A binder at this site must cover exposed hydrophobic side chains while accommodating the arginine, lysine and glutamine residues around them, whose polar groups are costly to bury without a partner. The target is a nucleotidyltransferase family protein from Desulfonatronum, and the binder is a nanobody. All structures and outcomes here are predicted by a model, and none has been verified by experiment.

Target sequence: MIEATTIDPATMQRYRETAKRRFDALARQRDERRTKAWEVAHAAGELLRRRFHARMVWVFGSLLQDGLFHDHSDVDVAALGLRQEDILKAVAAVTSLDSDISVDLVIFEDAPKSLRQIIQAEGRPV

Starting nanobody: EVQLVESGGGVVQPGGSLRLSCVASRIIISRRLMAWYRQTPGNQRDWLATITVNGYIRYADSVKGRFTVSRDNAKNTVYLQMNSLRPEDTALYYCRDEFNEYWGQGTLVTVSS

Folding the sequences together gives this model.
């Protein structure tokens, strides 16, 4: 209380203006990372379909929800129709797409039914 | 258990059309990931198309532009409209509930001149 009354209005206004600029810059960086994450997700979908013959690929999880994709979030991808002998190669290929954005690949057929329900109901095909 | 019954197969000349039906029991088709496949003798089943719960449809390149998937929720039925049929489309056609991994019995399509 007492400390707040020692700051003049002009100084407080400058603090608010500086905080707003920093907030806007951080928001712009997160928007740029989210855009890059979608580019990586689309690249993963293309790779899984063309090289590994996946029948369906989805993005799910935090990338689909505003405000839930943070600086260390993985891109969650699910694939249906990968051959068993190709799974390790497919994982290696999608995890190598970007040095900063990590892809977490879920094999739809091996997922628990509760996760399969989330993917089929909420996932975005790519 | 889940039962999927395909119908609508038959003999048709090249360039002809057929519509296949897949009627489901004990599941609600609009709430399931559904697909069409076909199989020729001596070969594995080939994927043709998938329809998602939200209505997104993806086709195999070999049938894109000739085949169309649709569904009728009131009849609990998924359809495969096949146009511009070719002799290489001759196969046993299956629908599948991809979520539960159940197959139908299949319906035979013969394209023959």
């Amino acid at each position: 209380m007492i400390e707040a009354t020692t700051i003049d209005p002009a100084t407080m206004q400058r603090y608010r203006e500086t905080a707003k600029r920093r907030f806007d810059a951080l928001a712009r960086q997160r928007d740029e990372r989210r855009t890059k994450a979608w580019e990586v997700a689309h690249a993963a979908g293309e790779l899984l379909r063309r090289r590994f013959h996946a029948r369906m690929v989805w993005v799910f999880g935090s990338l689909l929800q505003d405000g839930l994709f943070h600086d260390h979030s993985d891109v969650d991808v699910a694939a249906l129709g990968l051959r068993q002998e190709d799974i390790l190669k497919a994982v290696a290929a999608v995890t190598s797409l970007d040095s900063d954005i990590s892809v977490d690949l879920v094999i739809f057929e091996d997922a628990p039914k509760s996760l399969r329900q989330i993917i089929q109901a909420e996932g975005r095909p790519v | 258990e889940v039962q999927l019954v395909e119908s609508g197969g038959g003999v048709v000349q090249p360039g002809g059309s057929l519509r296949l039906s897949c009627v489901a029991s004990r599941i609600i088709i609009s709430r399931r990931l559904m697909a069409w496949y076909r199989q020729t003798p001596g070969n594995q089943r080939d994927w043709l198309a998938t329809i998602t719960v939200n209505g997104y449809i993806r086709y195999a390149d070999s049938v894109k532009g000739r085949f169309t998937v649709s569904r009728d929720n009131a009849k609990n039925t998924v359809y495969l409209q096949m146009n511009s049929l070719r002799p290489e489309d001759t196969a046993l056609y299956y629908c599948r509930d991809e979520f539960n991994e159940y197959w139908g019995q299949g319906t035979l399509v013969t394209v023959s001149s």

Numbering is sequential along each chain rather than by an antibody scheme. Residues belong to the binder unless identified as the target's.

## Step 1: R32N/R58A/F99T

R32N/R58A/F99T ranks far worse than the starting design, which remains the current lead. Originally, F99 in CDR3 lies against target K113, R116, Q117 and Q120, R58 in CDR2 meets target R49 and M56, and R32 in CDR1 grazes target Q120. The variant cannot be placed reliably, and the loss cannot be assigned to one substitution.

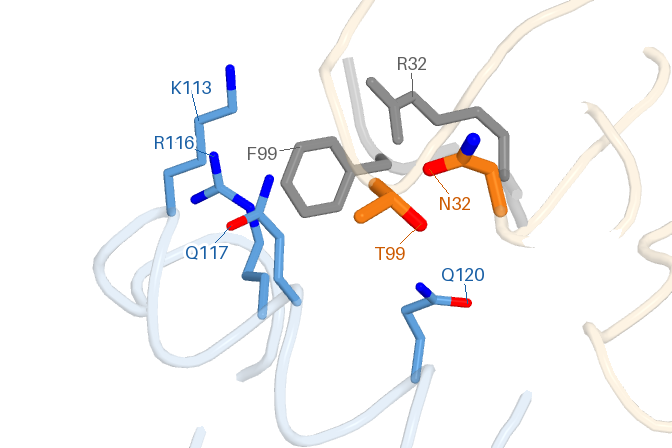
F99T and R32N near target K113, R116, Q117 and Q120, with old side chains gray, new ones orange and target residues blue. Only one of the repeated predictions is pictured each time, with dashes for its possible hydrogen bonds; the text follows the consensus of the predictions, so the two can differ.

## Step 2: G55D

G55D is a predicted gain and enters the current lead. Neither residue at this CDR2 position touches the target consistently. Elsewhere, T52 gains packing against target M56, while framework Y37 loses its packing against target R55. Replacing a flexible glycine may adjust the loop indirectly.

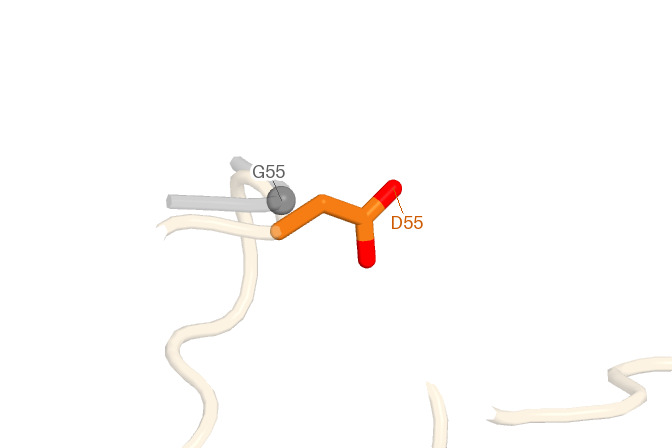
G55D, with no target residue close enough to draw.

## Step 3: T52P/N100I

T52P/N100I is far inferior by the score and is discarded. In the current lead, T52 contacts target M56 and N100 hydrogen-bonds to target K113. The variant has no dependable binding geometry. Proline may distort CDR2, and an isoleucine side chain cannot hydrogen-bond, but their effects are not separated.

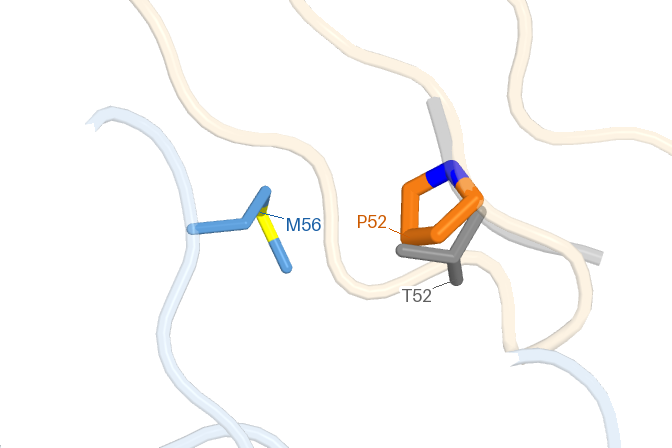
T52P near target M56, with the variant laid onto the earlier design's pose.

## Step 4: V53F/Y56R/N100D

V53F/Y56R/N100D is a large predicted loss. V53 normally rests on target Q120, Y56 covers target M56 and P125, and N100 bonds to target K113. No reliable complex emerges. Placing a charged arginine over a nonpolar patch is one plausible cause, and crowding by phenylalanine is another.

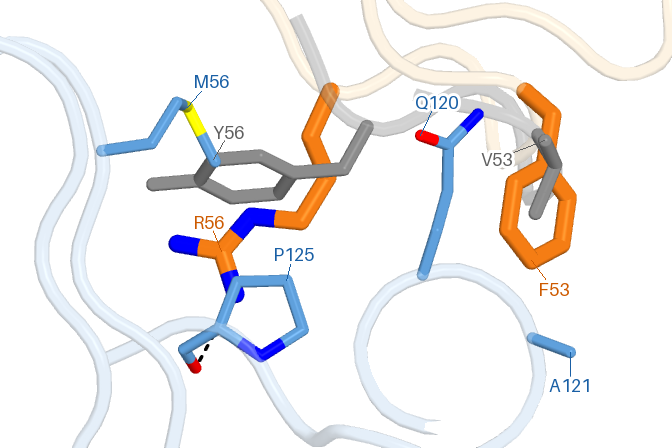
Y56R and V53F near target M56, Q120, A121 and P125.

## Step 5: Y56T

Y56T ranks far worse, so tyrosine stays. Threonine still reaches target P125 but loses target M56. The broad aromatic ring apparently spans both nonpolar side chains in a way that a short one cannot.

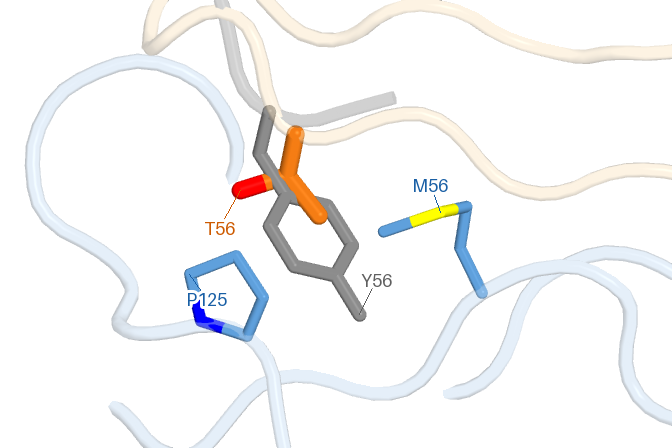
Y56T beside target M56 and P125.

## Step 6: F99Q

F99Q is expected to hurt greatly. Phenylalanine lies along the target helix from K113 to Q120, with a backbone hydrogen bond to target R116. Glutamine contacts only target Q120, by packing and a hydrogen bond. The backbone bond between R31 and target Q120 also disappears, as does the salt bridge between E101 and target R116. A new bond from R58 to the backbone of target V126 does not compensate. The ring probably suits the aliphatic stems of the helix's polar side chains.

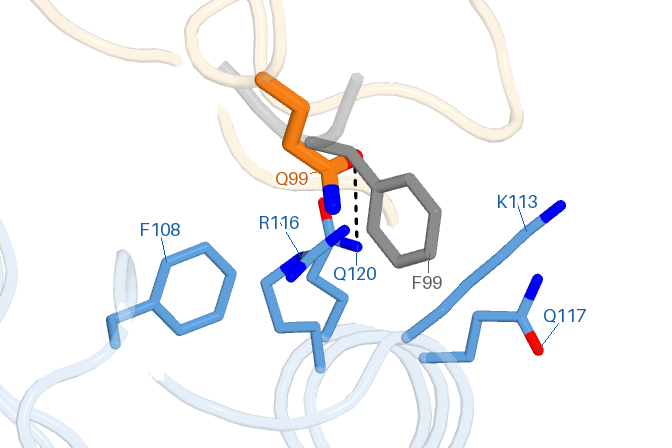
F99Q among target F108, K113, R116, Q117 and Q120.

## Step 7: R32S

R32S ranks about level with the current lead and is not kept. Both residues merely brush target Q120, which suggests that arginine's length and charge contribute little here.

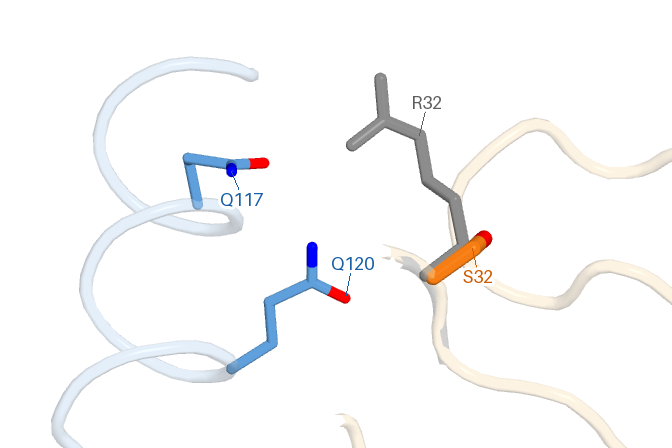
R32S near target Q117 and Q120.

## Step 8: N100E

N100E is neutral by the score and is not adopted. The hydrogen bond to target K113 becomes a salt bridge, but L33 loses its backbone bond to target Q120 and E101 its salt bridge to target R116. These changes may offset one another.

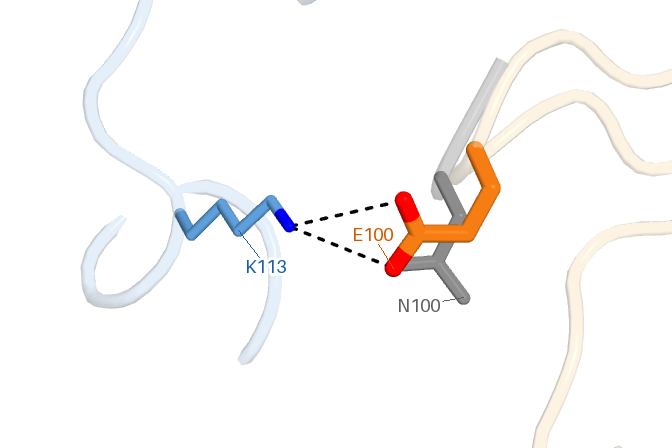
N100E beside target K113.

## Step 9: I29V/R32T

I29V/R32T is superior by the score and joins G55D in the current lead. Position 29 has no stable target contact in either form, and T32 grazes target Q120 as arginine did. L33 exchanges its backbone bond to target Q120 for packing, F99 gains contact with target F108, and E101 loses its bridge to target R116. A small shift toward nonpolar packing may explain the gain, but neither substitution can be credited alone.

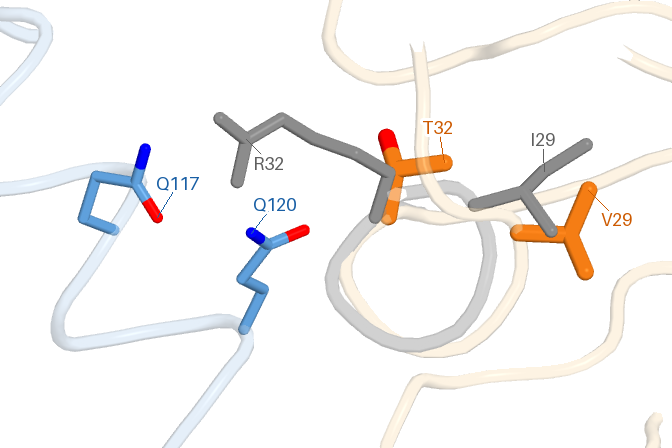
R32T and I29V, with target Q117 and Q120.

## Step 10: R31T/V53I/Y56R

R31T/V53I/Y56R ranks far worse. In the current lead, R31 makes a backbone bond to target Q120, V53 leans on that same residue, and Y56 covers target M56 and P125. The variant's placement is uncertain. Y56R, shared with step 4, is a likely contributor, although it is not tested alone.

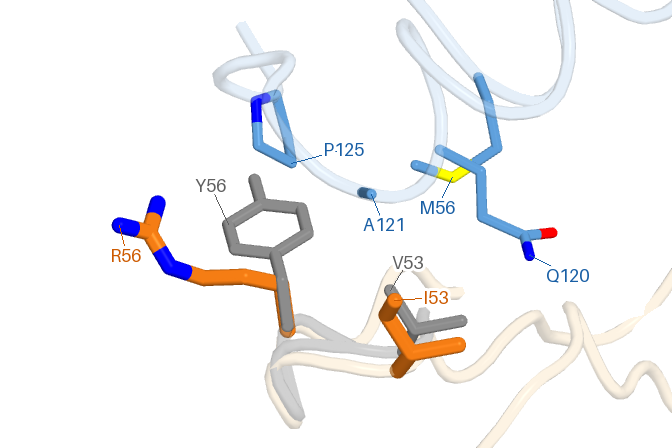
Y56R and V53I near target M56, Q120, A121 and P125.

## Step 11: L33F/N54F/F99N

A large predicted loss follows L33F/N54F/F99N. Beforehand, L33 sits against target W58, F108 and Q120, N54 bonds to the backbone of target A121, and F99 covers the helical face. The model finds no convincing arrangement afterward. Losing the F99 ring probably matters, as in step 6, and the new rings may add crowding.

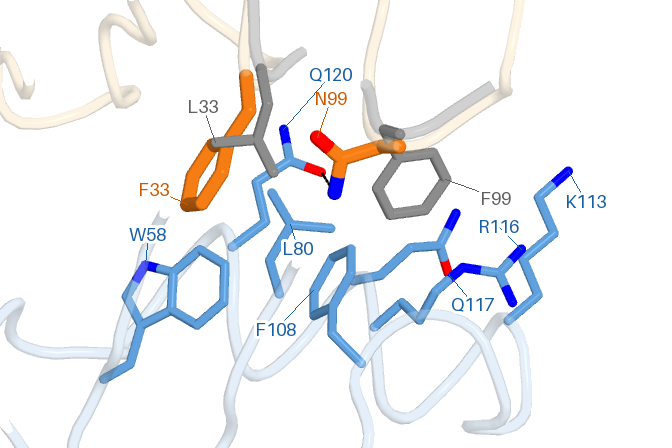
F99N and L33F near target W58, L80, F108, R116 and Q120.

## Step 12: R31L

R31L is inferior by the score and is dropped. The backbone bond to target Q120 survives, while E98 loses its packing against target L80. The local contacts do not explain the decline.

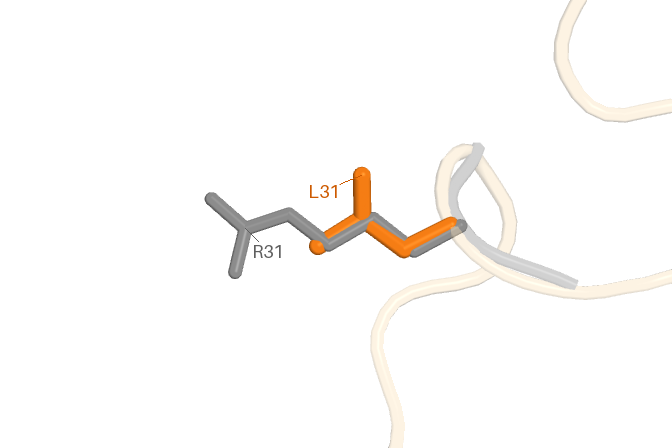
R31L, with no target residue within drawing range.

## Step 13: N100D

N100D leaves the ranking essentially unchanged, and the current lead stands. In this background, neither residue contacts the target steadily. R58 gains packing against target R55 and a bond to the backbone of target A54, without evident benefit.

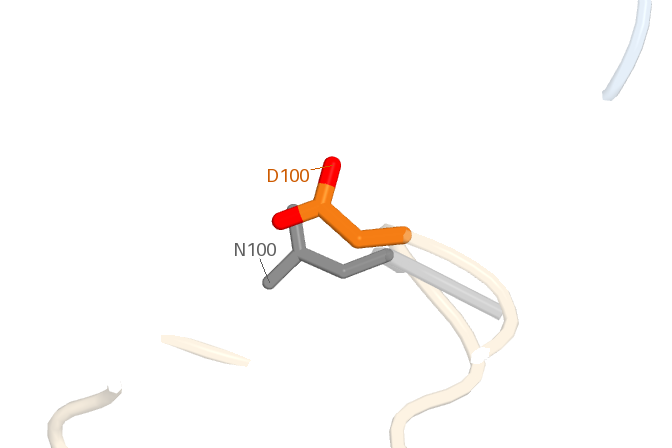
N100D, with no target residue near enough to show.

## Step 14: Y56I

Y56I is expected to hurt severely. Like threonine, isoleucine keeps target P125 and loses target M56. Hydrophobicity alone therefore seems insufficient, and the reach or flat shape of tyrosine probably matters.

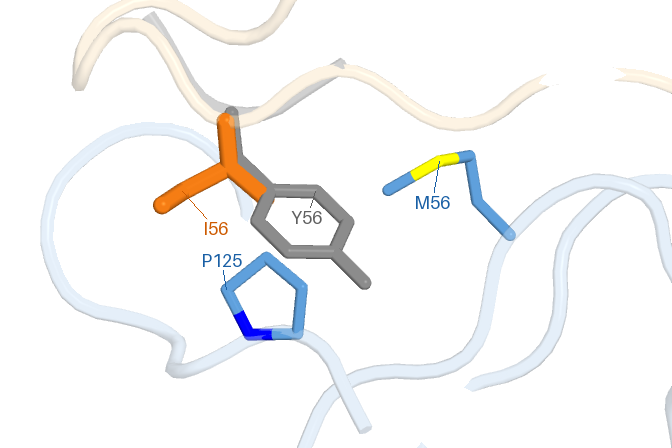
Y56I beside target M56 and P125.

## Step 15: T50I/E98D/N100D

T50I/E98D/N100D ranks better, and all three substitutions enter the current lead. I50 keeps threonine's contact with target M56, offering a more nonpolar surface that may suit methionine. D98 retains the salt bridge to target R55 but no longer reaches target L80, and D100 just skims target K113. Elsewhere, R58 bonds to the backbone of target A54 and L33 leaves target Q120. Since N100D alone is neutral, the gain probably involves I50, D98 or the combination.

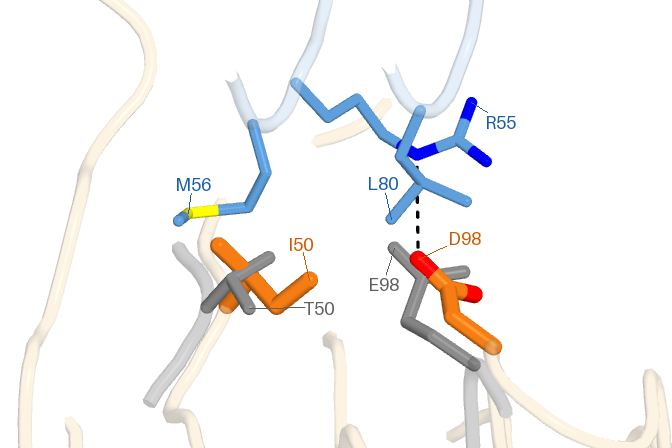
E98D and T50I near target R55, M56 and L80.

## Step 16: T32R/N54F

T32R/N54F is far inferior by the score. Position 32 stays at the fringe of target Q120. F54 presses against target A121, which asparagine only brushes in the current lead, and D100 gains a salt bridge to target K113. These added contacts do not account for the loss, which could arise from either substitution.

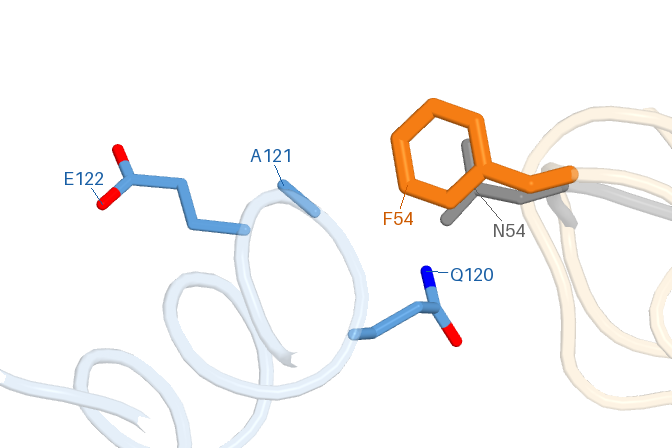
N54F near target Q120, A121 and E122.

## Step 17: R31H/L33I/R58V

R31H/L33I/R58V brings a large predicted loss. H31 preserves the backbone bond to target Q120, and I33 contacts target L80 as well as W58 and F108. V58, however, gives up arginine's packing against target R49 and its bonds to the backbone of target A54 and R55. Those interactions may outweigh the repulsion between R58 and target R49, although step 12 suggests that replacing R31 could also contribute.

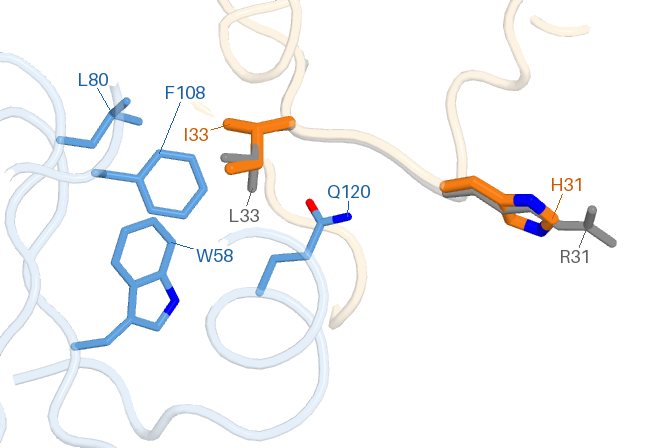
L33I and R31H near target W58, L80, F108 and Q120.

## Step 18: F99L/E101Q

F99L/E101Q ranks far worse and is not kept. Leucine retains target F108, R116 and Q120, including the backbone bond, but loses target K113 and Q117. Position 101 remains in marginal contact with target E109. L33 regains target Q120, while D98 loses its bridge to target R55. Reduced coverage of the helix fits step 6, but removing the E101 charge may also matter.

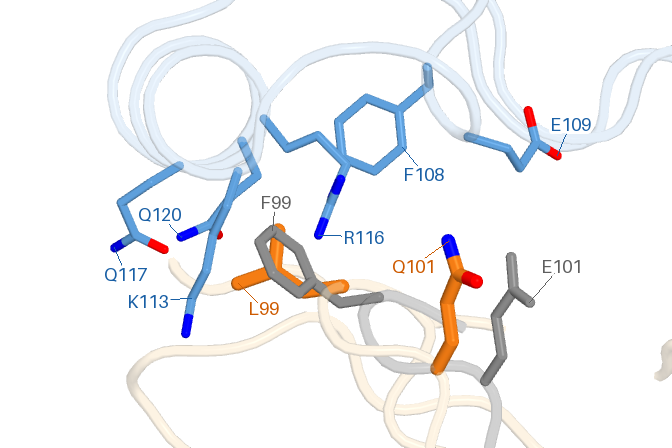
F99L and E101Q near target F108, E109, K113, R116, Q117 and Q120.

## Final design and site preferences

The best design is that of step 15. It carries I29V/R32T/T50I/G55D/E98D/N100D, ranks far better than the start and has a confidently predicted interface.

Final sequence: EVQLVESGGGVVQPGGSLRLSCVASRIIVSRTLMAWYRQTPGNQRDWLAIITVNDYIRYADSVKGRFTVSRDNAKNTVYLQMNSLRPEDTALYYCRDDFDEYWGQGTLVTVSS

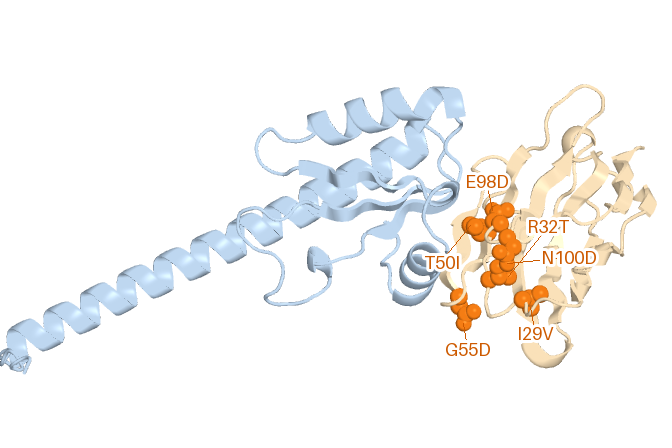
The final complex, with the target pale blue, the binder pale orange and side chains that differ from the start as orange spheres.

The predictions favor two aromatic anchors: Y56 across target M56 and P125, and F99 against target F108 and the helix from K113 to Q120. Around them, the preferred design places nonpolar L33 on target W58 and F108, I50 on target M56 and V53 on target Q120. Target R55 is met by acidic D98 and framework Y37 and W47.

Arginine is favored over leucine at position 31 and, less certainly, is worth keeping at 58, where it reaches the target backbone. Aspartate is favored over glycine at 55 despite lacking steady contact. Position 32 accepts small polar residues and position 100 accepts acids, though an acid there brings no predicted gain alone.

The predictions chiefly disfavor shortening Y56 or replacing the F99 ring. Proline at 52, phenylalanine at 54 and arginine at 56 also look unfavorable, although that evidence comes only from combined substitutions.